Tuning a minibinder against a Rop-like protein

The target is a Rop-like protein from Maribacter orientalis, and the sequence used here may represent just one domain of it. The binding site is a long helical surface where hydrophobic side chains lie among polar and charged ones.

Target sequence: MKENLMENSKTQKERVNKILLIGQNIELTLKSILNLKPDLINSQQYEMASELHIVELKIKEAQIKLKKYVKKNTADNNVYKT

Starting binder, 89 residues: DEEDIIRELFELSDEFKELIEELSKNNNSGNKKLIKFVGRILQLYIEVGEVVKEFVDDEDEIDDDILDIIEAVFHLFEYIPKFVKKKLQ

The binder meets this surface mainly through its second and third helices. Each design adds one mutation to the current lead, which at first is the starting binder. All structures and binding effects here are computed, and none is measured.

The first design changes binder Phe37 to Asn, and versus the current lead it is predicted to be a much weaker binder. From the second helix, the phenylalanine rests against the target's Thr29, Ser32, Ile33, Leu36 and Leu52. Asparagine reaches only Ser32, with which it forms a hydrogen bond, and binder Lys33 loses its salt bridge to target Asp39. One hydrogen bond seems poor compensation for uncovering a largely hydrophobic patch.

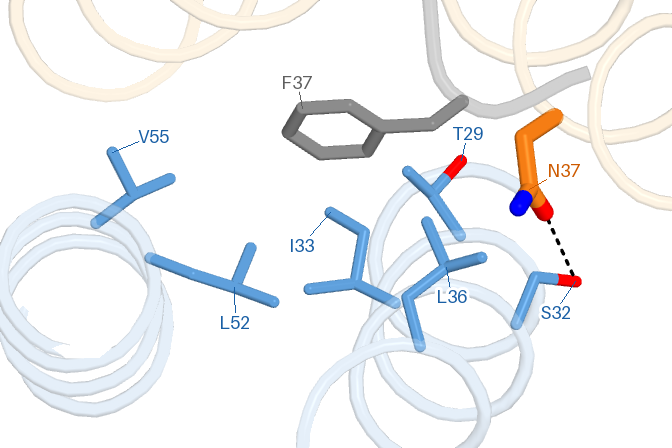
Phe37 to Asn beside target Thr29, Ser32, Ile33, Leu36 and Leu52, with the old side chain gray, the new one orange and target residues blue. Dashes in these pictures mark polar contacts in a single prediction; the discussion ignores those that don't recur across predictions.

With binder Glu54 to Asp, predicted binding stays put. Both acids, on the second helix, form a salt bridge with target Lys18. The shorter aspartate also avoids a close approach to the like-charged target Glu14, but this brings no evident benefit, and the lead keeps glutamate.

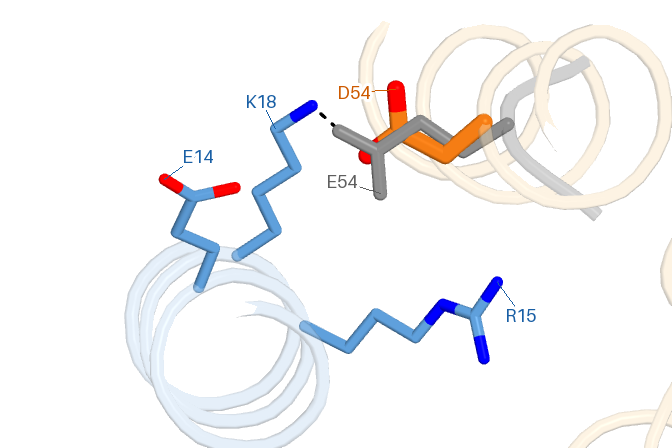
Glu54 to Asp near target Glu14, Arg15 and Lys18.

Change binder Arg40 to Lys, and the design is expected to bind about as well as the current lead. Either side chain lies against target Leu28 and Thr29 without making a salt bridge. The contact probably depends on the hydrocarbon stem the two share. Arginine stays.

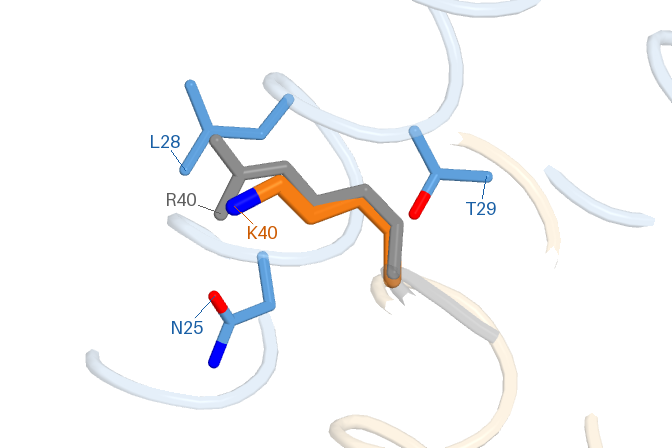
Arg40 to Lys near target Asn25, Leu28 and Thr29.

Mutating binder Leu34 to Tyr is predicted to boost affinity. This leucine, in the second helix, only grazes target Leu36, whereas the tyrosine settles against it. The larger ring plausibly closes a gap over a hydrophobic side chain, although a few contacts along the binder's third helix fall away. This design becomes the current lead.

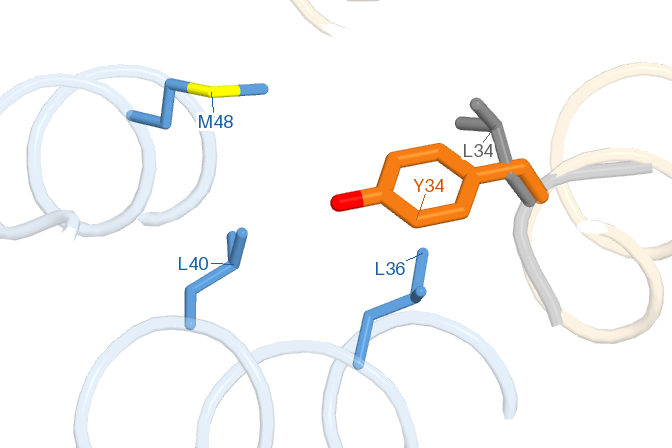
Leu34 to Tyr near target Leu36, Leu40 and Met48.

Next comes binder Leu44 to Tyr, probably a far weaker binder than the current lead. The leucine sits midway along the second helix, against target Asn25 and Ile26. Tyrosine keeps Ile26 but trades Asn25 for Ile22. That exchange alone hardly explains so large a drop, though a rigid ring with a polar tip may fit badly between the helices.

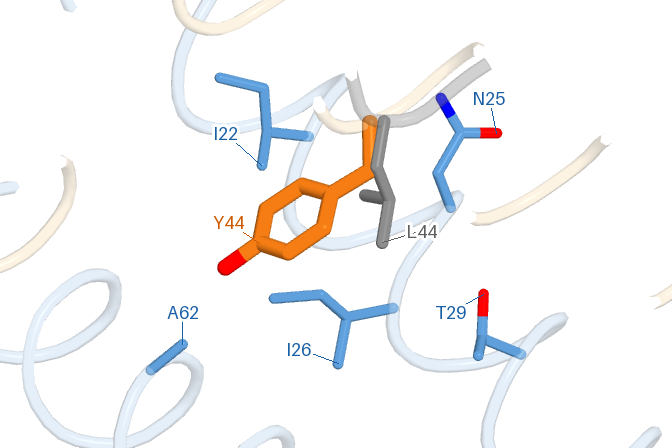
Leu44 to Tyr near target Ile22, Asn25, Ile26 and Thr29.

For binder Ile69 to Gln, computed binding falls sharply. In the third helix, the isoleucine nestles among the target's Lys65, Leu66 and Tyr69. With glutamine, the complex cannot be modelled reliably, so there are no new contacts to interpret. A reasonable guess is that a polar amide is ill suited to this hydrophobic seat.

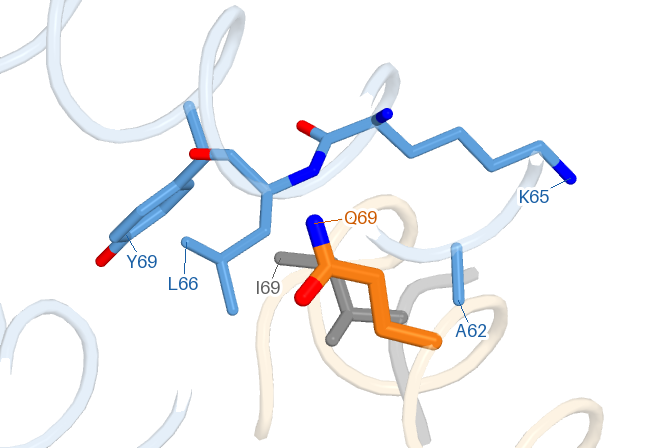
Ile69 to Gln near target Ala62, Lys65, Leu66 and Tyr69.

Change binder Ile66 to Phe, and the result is a weaker binder in the prediction. Both side chains reach from the third helix to target Ile19 and Tyr69, so the contacts do not account for the loss. The compact, branched shape of isoleucine may simply fit better than a flat ring.

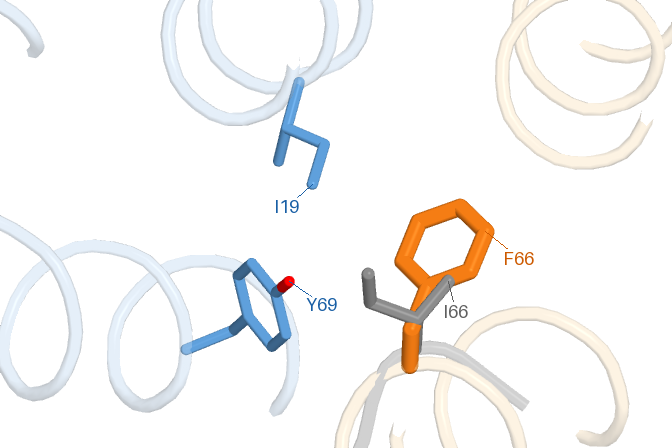
Ile66 to Phe beside target Ile19 and Tyr69.

Mutating binder Phe37 to Ile is expected to leave affinity about the same. Isoleucine keeps the target's Ile33 and Leu36, gives up Thr29 and Leu52, and picks up Ser32. Set beside the asparagine result, this suggests that the position needs a substantial hydrophobic side chain, though not necessarily an aromatic one. The lead retains phenylalanine.

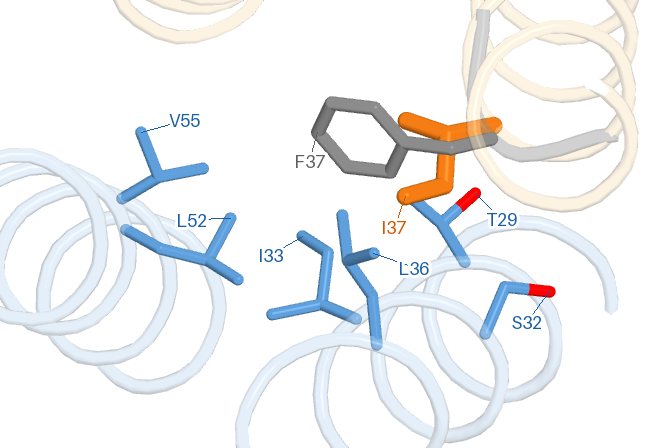
Phe37 to Ile near target Thr29, Ser32, Ile33, Leu36 and Leu52.

The design with binder Arg40 to Val is probably as good a binder as the current lead. Valine still touches target Leu28 and Thr29, despite being short and uncharged. As with lysine, nonpolar contact seems to be enough, and the positive charge looks dispensable. With no clear gain, the mutation is not kept.

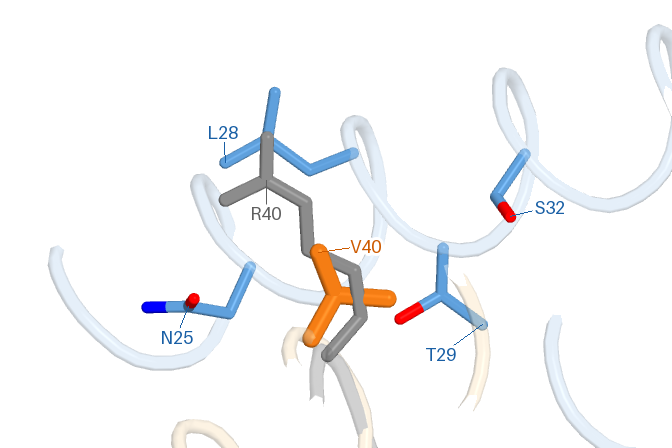
Arg40 to Val near target Asn25, Leu28, Thr29 and Ser32.

With binder Phe55 to Tyr, modelled binding holds steady. Either ring, late in the second helix, leans on target Arg15, and aromatic rings are common partners for arginine. The added hydroxyl finds no hydrogen bond to the target, which may be why it matters so little. Phenylalanine remains.

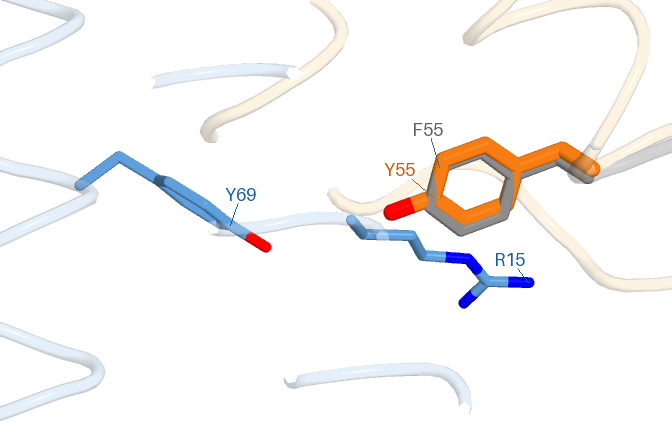
Phe55 to Tyr beside target Arg15 and Tyr69.

Change binder Val51 to Glu, and predicted binding ends up much weaker. The valine, in the second helix, contacts target Lys18 and Ile19. Glutamate loses Ile19 and touches Lys18 without forming a salt bridge. The binder apparently gives up a hydrophobic contact and brings an unpaired charge into the interface, so a nearby lysine does not guarantee that an acid will help.

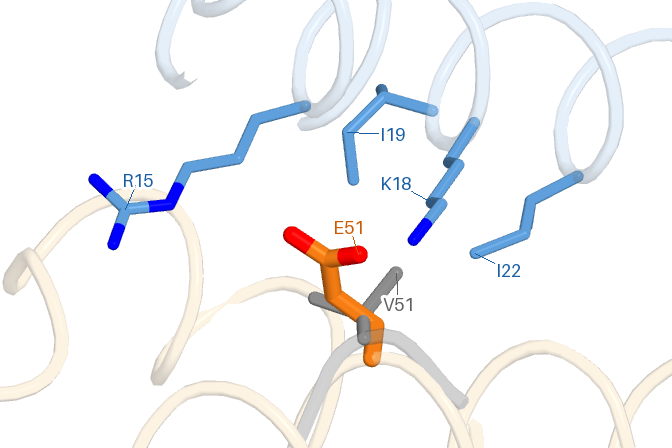
Val51 to Glu near target Arg15, Lys18, Ile19 and Ile22.

Mutating binder Ile66 to Arg is predicted to reduce affinity. The contacts with target Ile19 and Tyr69 disappear, and the new positive charge lands close to target Arg15. Binder Asp60 also loses its salt bridge to that arginine. Repulsion and lost packing probably both contribute, and neither of the larger replacements matches isoleucine here.

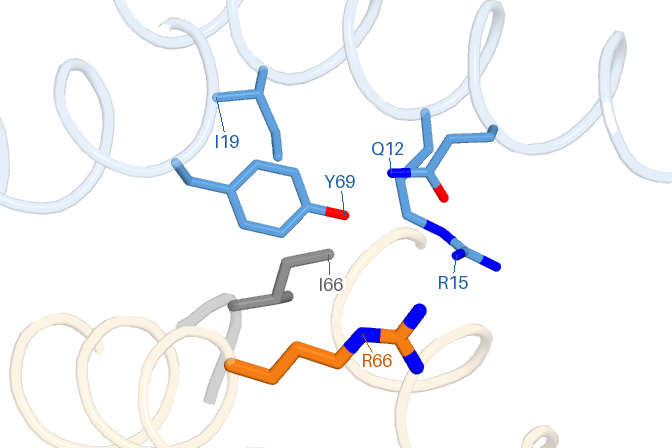
Ile66 to Arg near target Arg15, Ile19 and Tyr69.

Versus the current lead, binder Leu44 to Pro is likely to bind far more weakly. Proline still touches target Asn25 and Ile26, but it lacks the backbone NH that a helix needs for hydrogen bonding and may distort the second helix. Consistent with that, binder Lys33 loses its hydrogen bond to the backbone of target Asn35, and binder Asp60 its salt bridge to target Arg15. With tyrosine also faring badly, the position appears sensitive to shape.

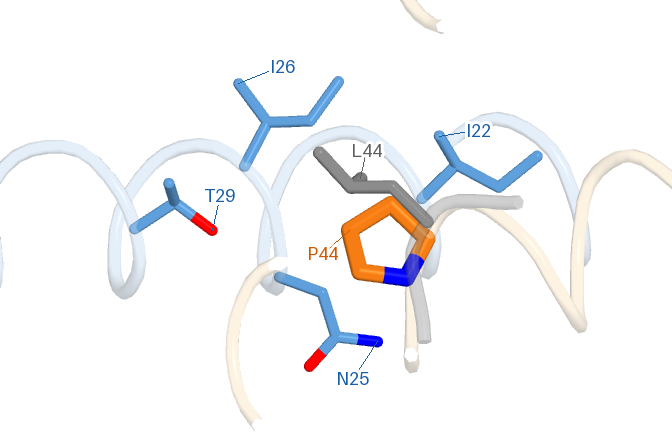
Leu44 to Pro near target Ile22, Asn25, Ile26 and Thr29.

For binder Ile69 to Glu, predicted binding drops steeply. Glutamate keeps only target Leu66, losing Lys65 and Tyr69. Farther along the third helix, binder Ala72 parts from target Ala62, and binder Tyr79 from target Ile54 and Lys58. Since neutral glutamine does badly too, the likely problem is the loss of a hydrophobic anchor more than the charge itself.

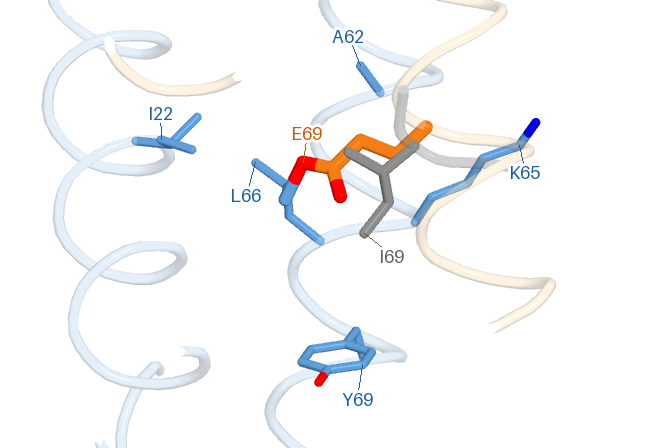
Ile69 to Glu near target Ala62, Lys65, Leu66 and Tyr69.

Change binder Asp58 to Tyr, and the design is expected to bind more weakly. At the end of the second helix, the aspartate forms a salt bridge with target Arg15. Tyrosine cannot replace that charge pairing and makes no lasting contact with the target, which probably explains the decline.

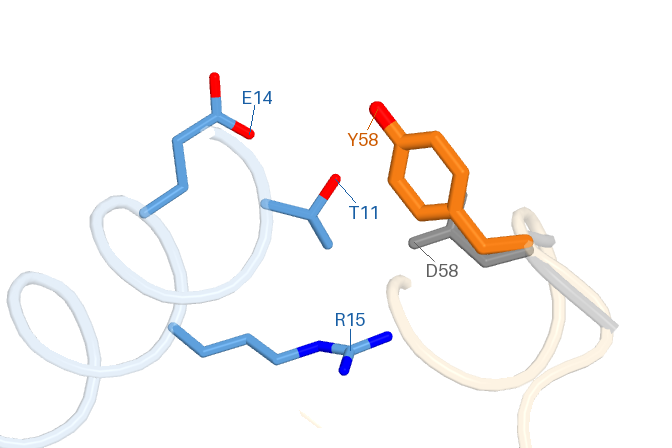
Asp58 to Tyr near target Thr11, Glu14 and Arg15.

Mutating binder Lys87 to Phe lowers the computed affinity. Near the end of the third helix, both residues merely brush target Met48, so the contacts offer little explanation. The ring may just be left exposed to solvent, where lysine is more comfortable.

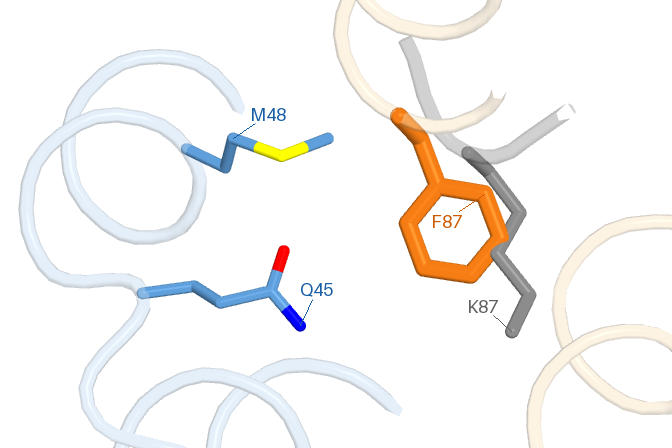
Lys87 to Phe near target Gln45 and Met48.

The design with binder Ala72 to Leu is probably a stronger binder than the current lead. From the third helix, alanine touches only target Ala62, while leucine reaches target Lys58 and Ile59. It seems to fill space that a methyl group leaves open. Binder Tyr79 loses some packing, while binder Asp63 gains a salt bridge to target Lys72. This design becomes the current lead, carrying Tyr34 with it.

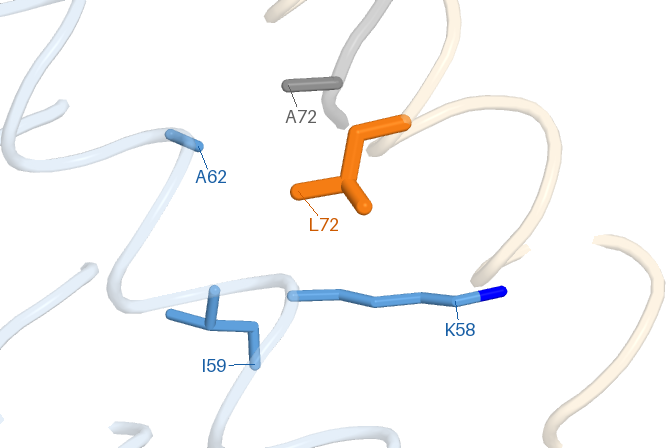
Ala72 to Leu near target Lys58, Ile59 and Ala62.

With binder Asp68 to Glu, predicted binding is essentially unchanged. Both acids, on the third helix, lie against target Lys65 and form a salt bridge with it. The flexible lysine can presumably accommodate either length. Aspartate stays in the lead.

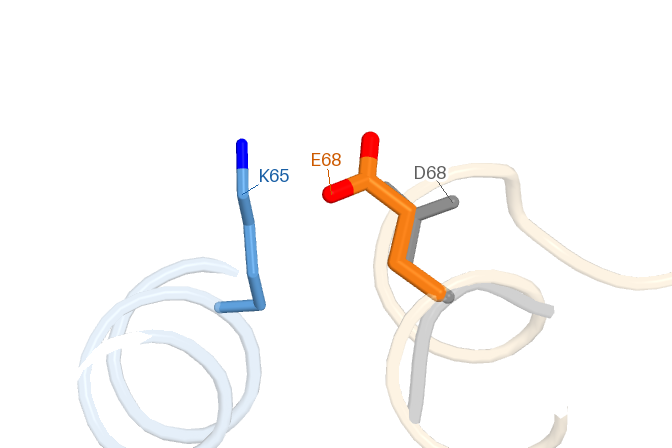
Asp68 to Glu beside target Lys65.

Change binder Glu47 to Ser, and the result is predicted to be a stronger binder. The glutamate, in the second helix, rests on target Ile22 with no charged partner on the target. Serine keeps that contact, adds target Leu21 and forms a hydrogen bond with target Asn25. Binder Gln43 also gains a backbone hydrogen bond with Asn25, and binder Tyr34 now reaches target Met48. A small, neutral side chain may let the helices settle together more snugly. The mutation is kept.

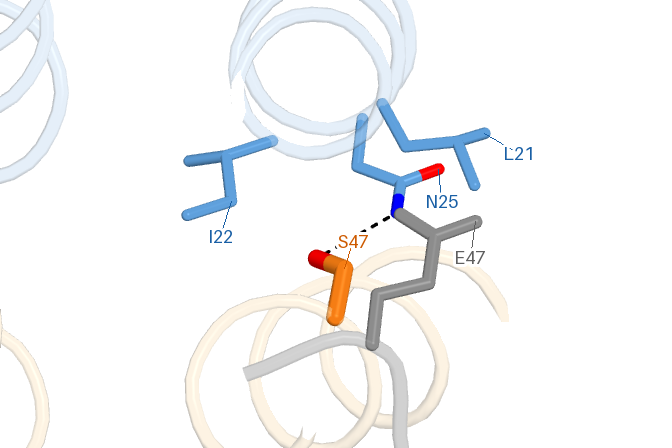
Glu47 to Ser near target Leu21, Ile22 and Asn25.

That design is the best overall. It combines Leu34 to Tyr, Ala72 to Leu and Glu47 to Ser, and it is predicted to bind far better than the starting binder, with a confidently modelled interface. In this last structure, binder Leu72 lies against target Glu61 and Ala62, so its exact partners are less certain than its predicted benefit.

Final sequence: DEEDIIRELFELSDEFKELIEELSKNNNSGNKKYIKFVGRILQLYISVGEVVKEFVDDEDEIDDDILDIIELVFHLFEYIPKFVKKKLQ

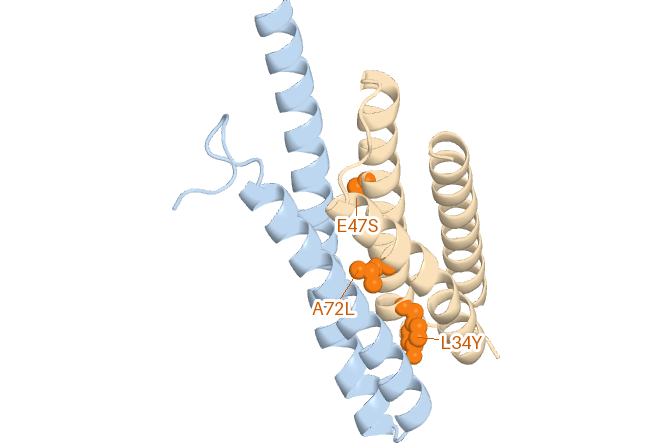
The whole final complex, with the target pale blue, the binder pale orange and the side chains that differ from the start as orange spheres.

For this target, the predictions favor a well-fitted hydrophobic strip across two binder helices. The main anchors are phenylalanine or isoleucine at binder position 37, over target Ile33 and Leu36; leucine at 44, by target Asn25; valine at 51, against target Ile19; and isoleucine at 69, against target Leu66. Isoleucine is also preferred at binder position 66, beside target Tyr69. More bulk appears useful at binder positions 34 and 72, as tyrosine and leucine respectively, while 47 does better with a small serine that can hydrogen bond to target Asn25.

Around that strip, the predictions favor keeping binder Asp58 paired with target Arg15. Either acid serves at binder positions 54 and 68, opposite target Lys18 and Lys65. Binder position 55 accepts phenylalanine or tyrosine, and 40 accepts arginine, lysine or valine. The changes to avoid in the binder are polar or charged side chains at 37, 51 and 69, proline at 44, a positive charge at 66 near target Arg15, and aromatic replacements at 44, 58, 66 and 87.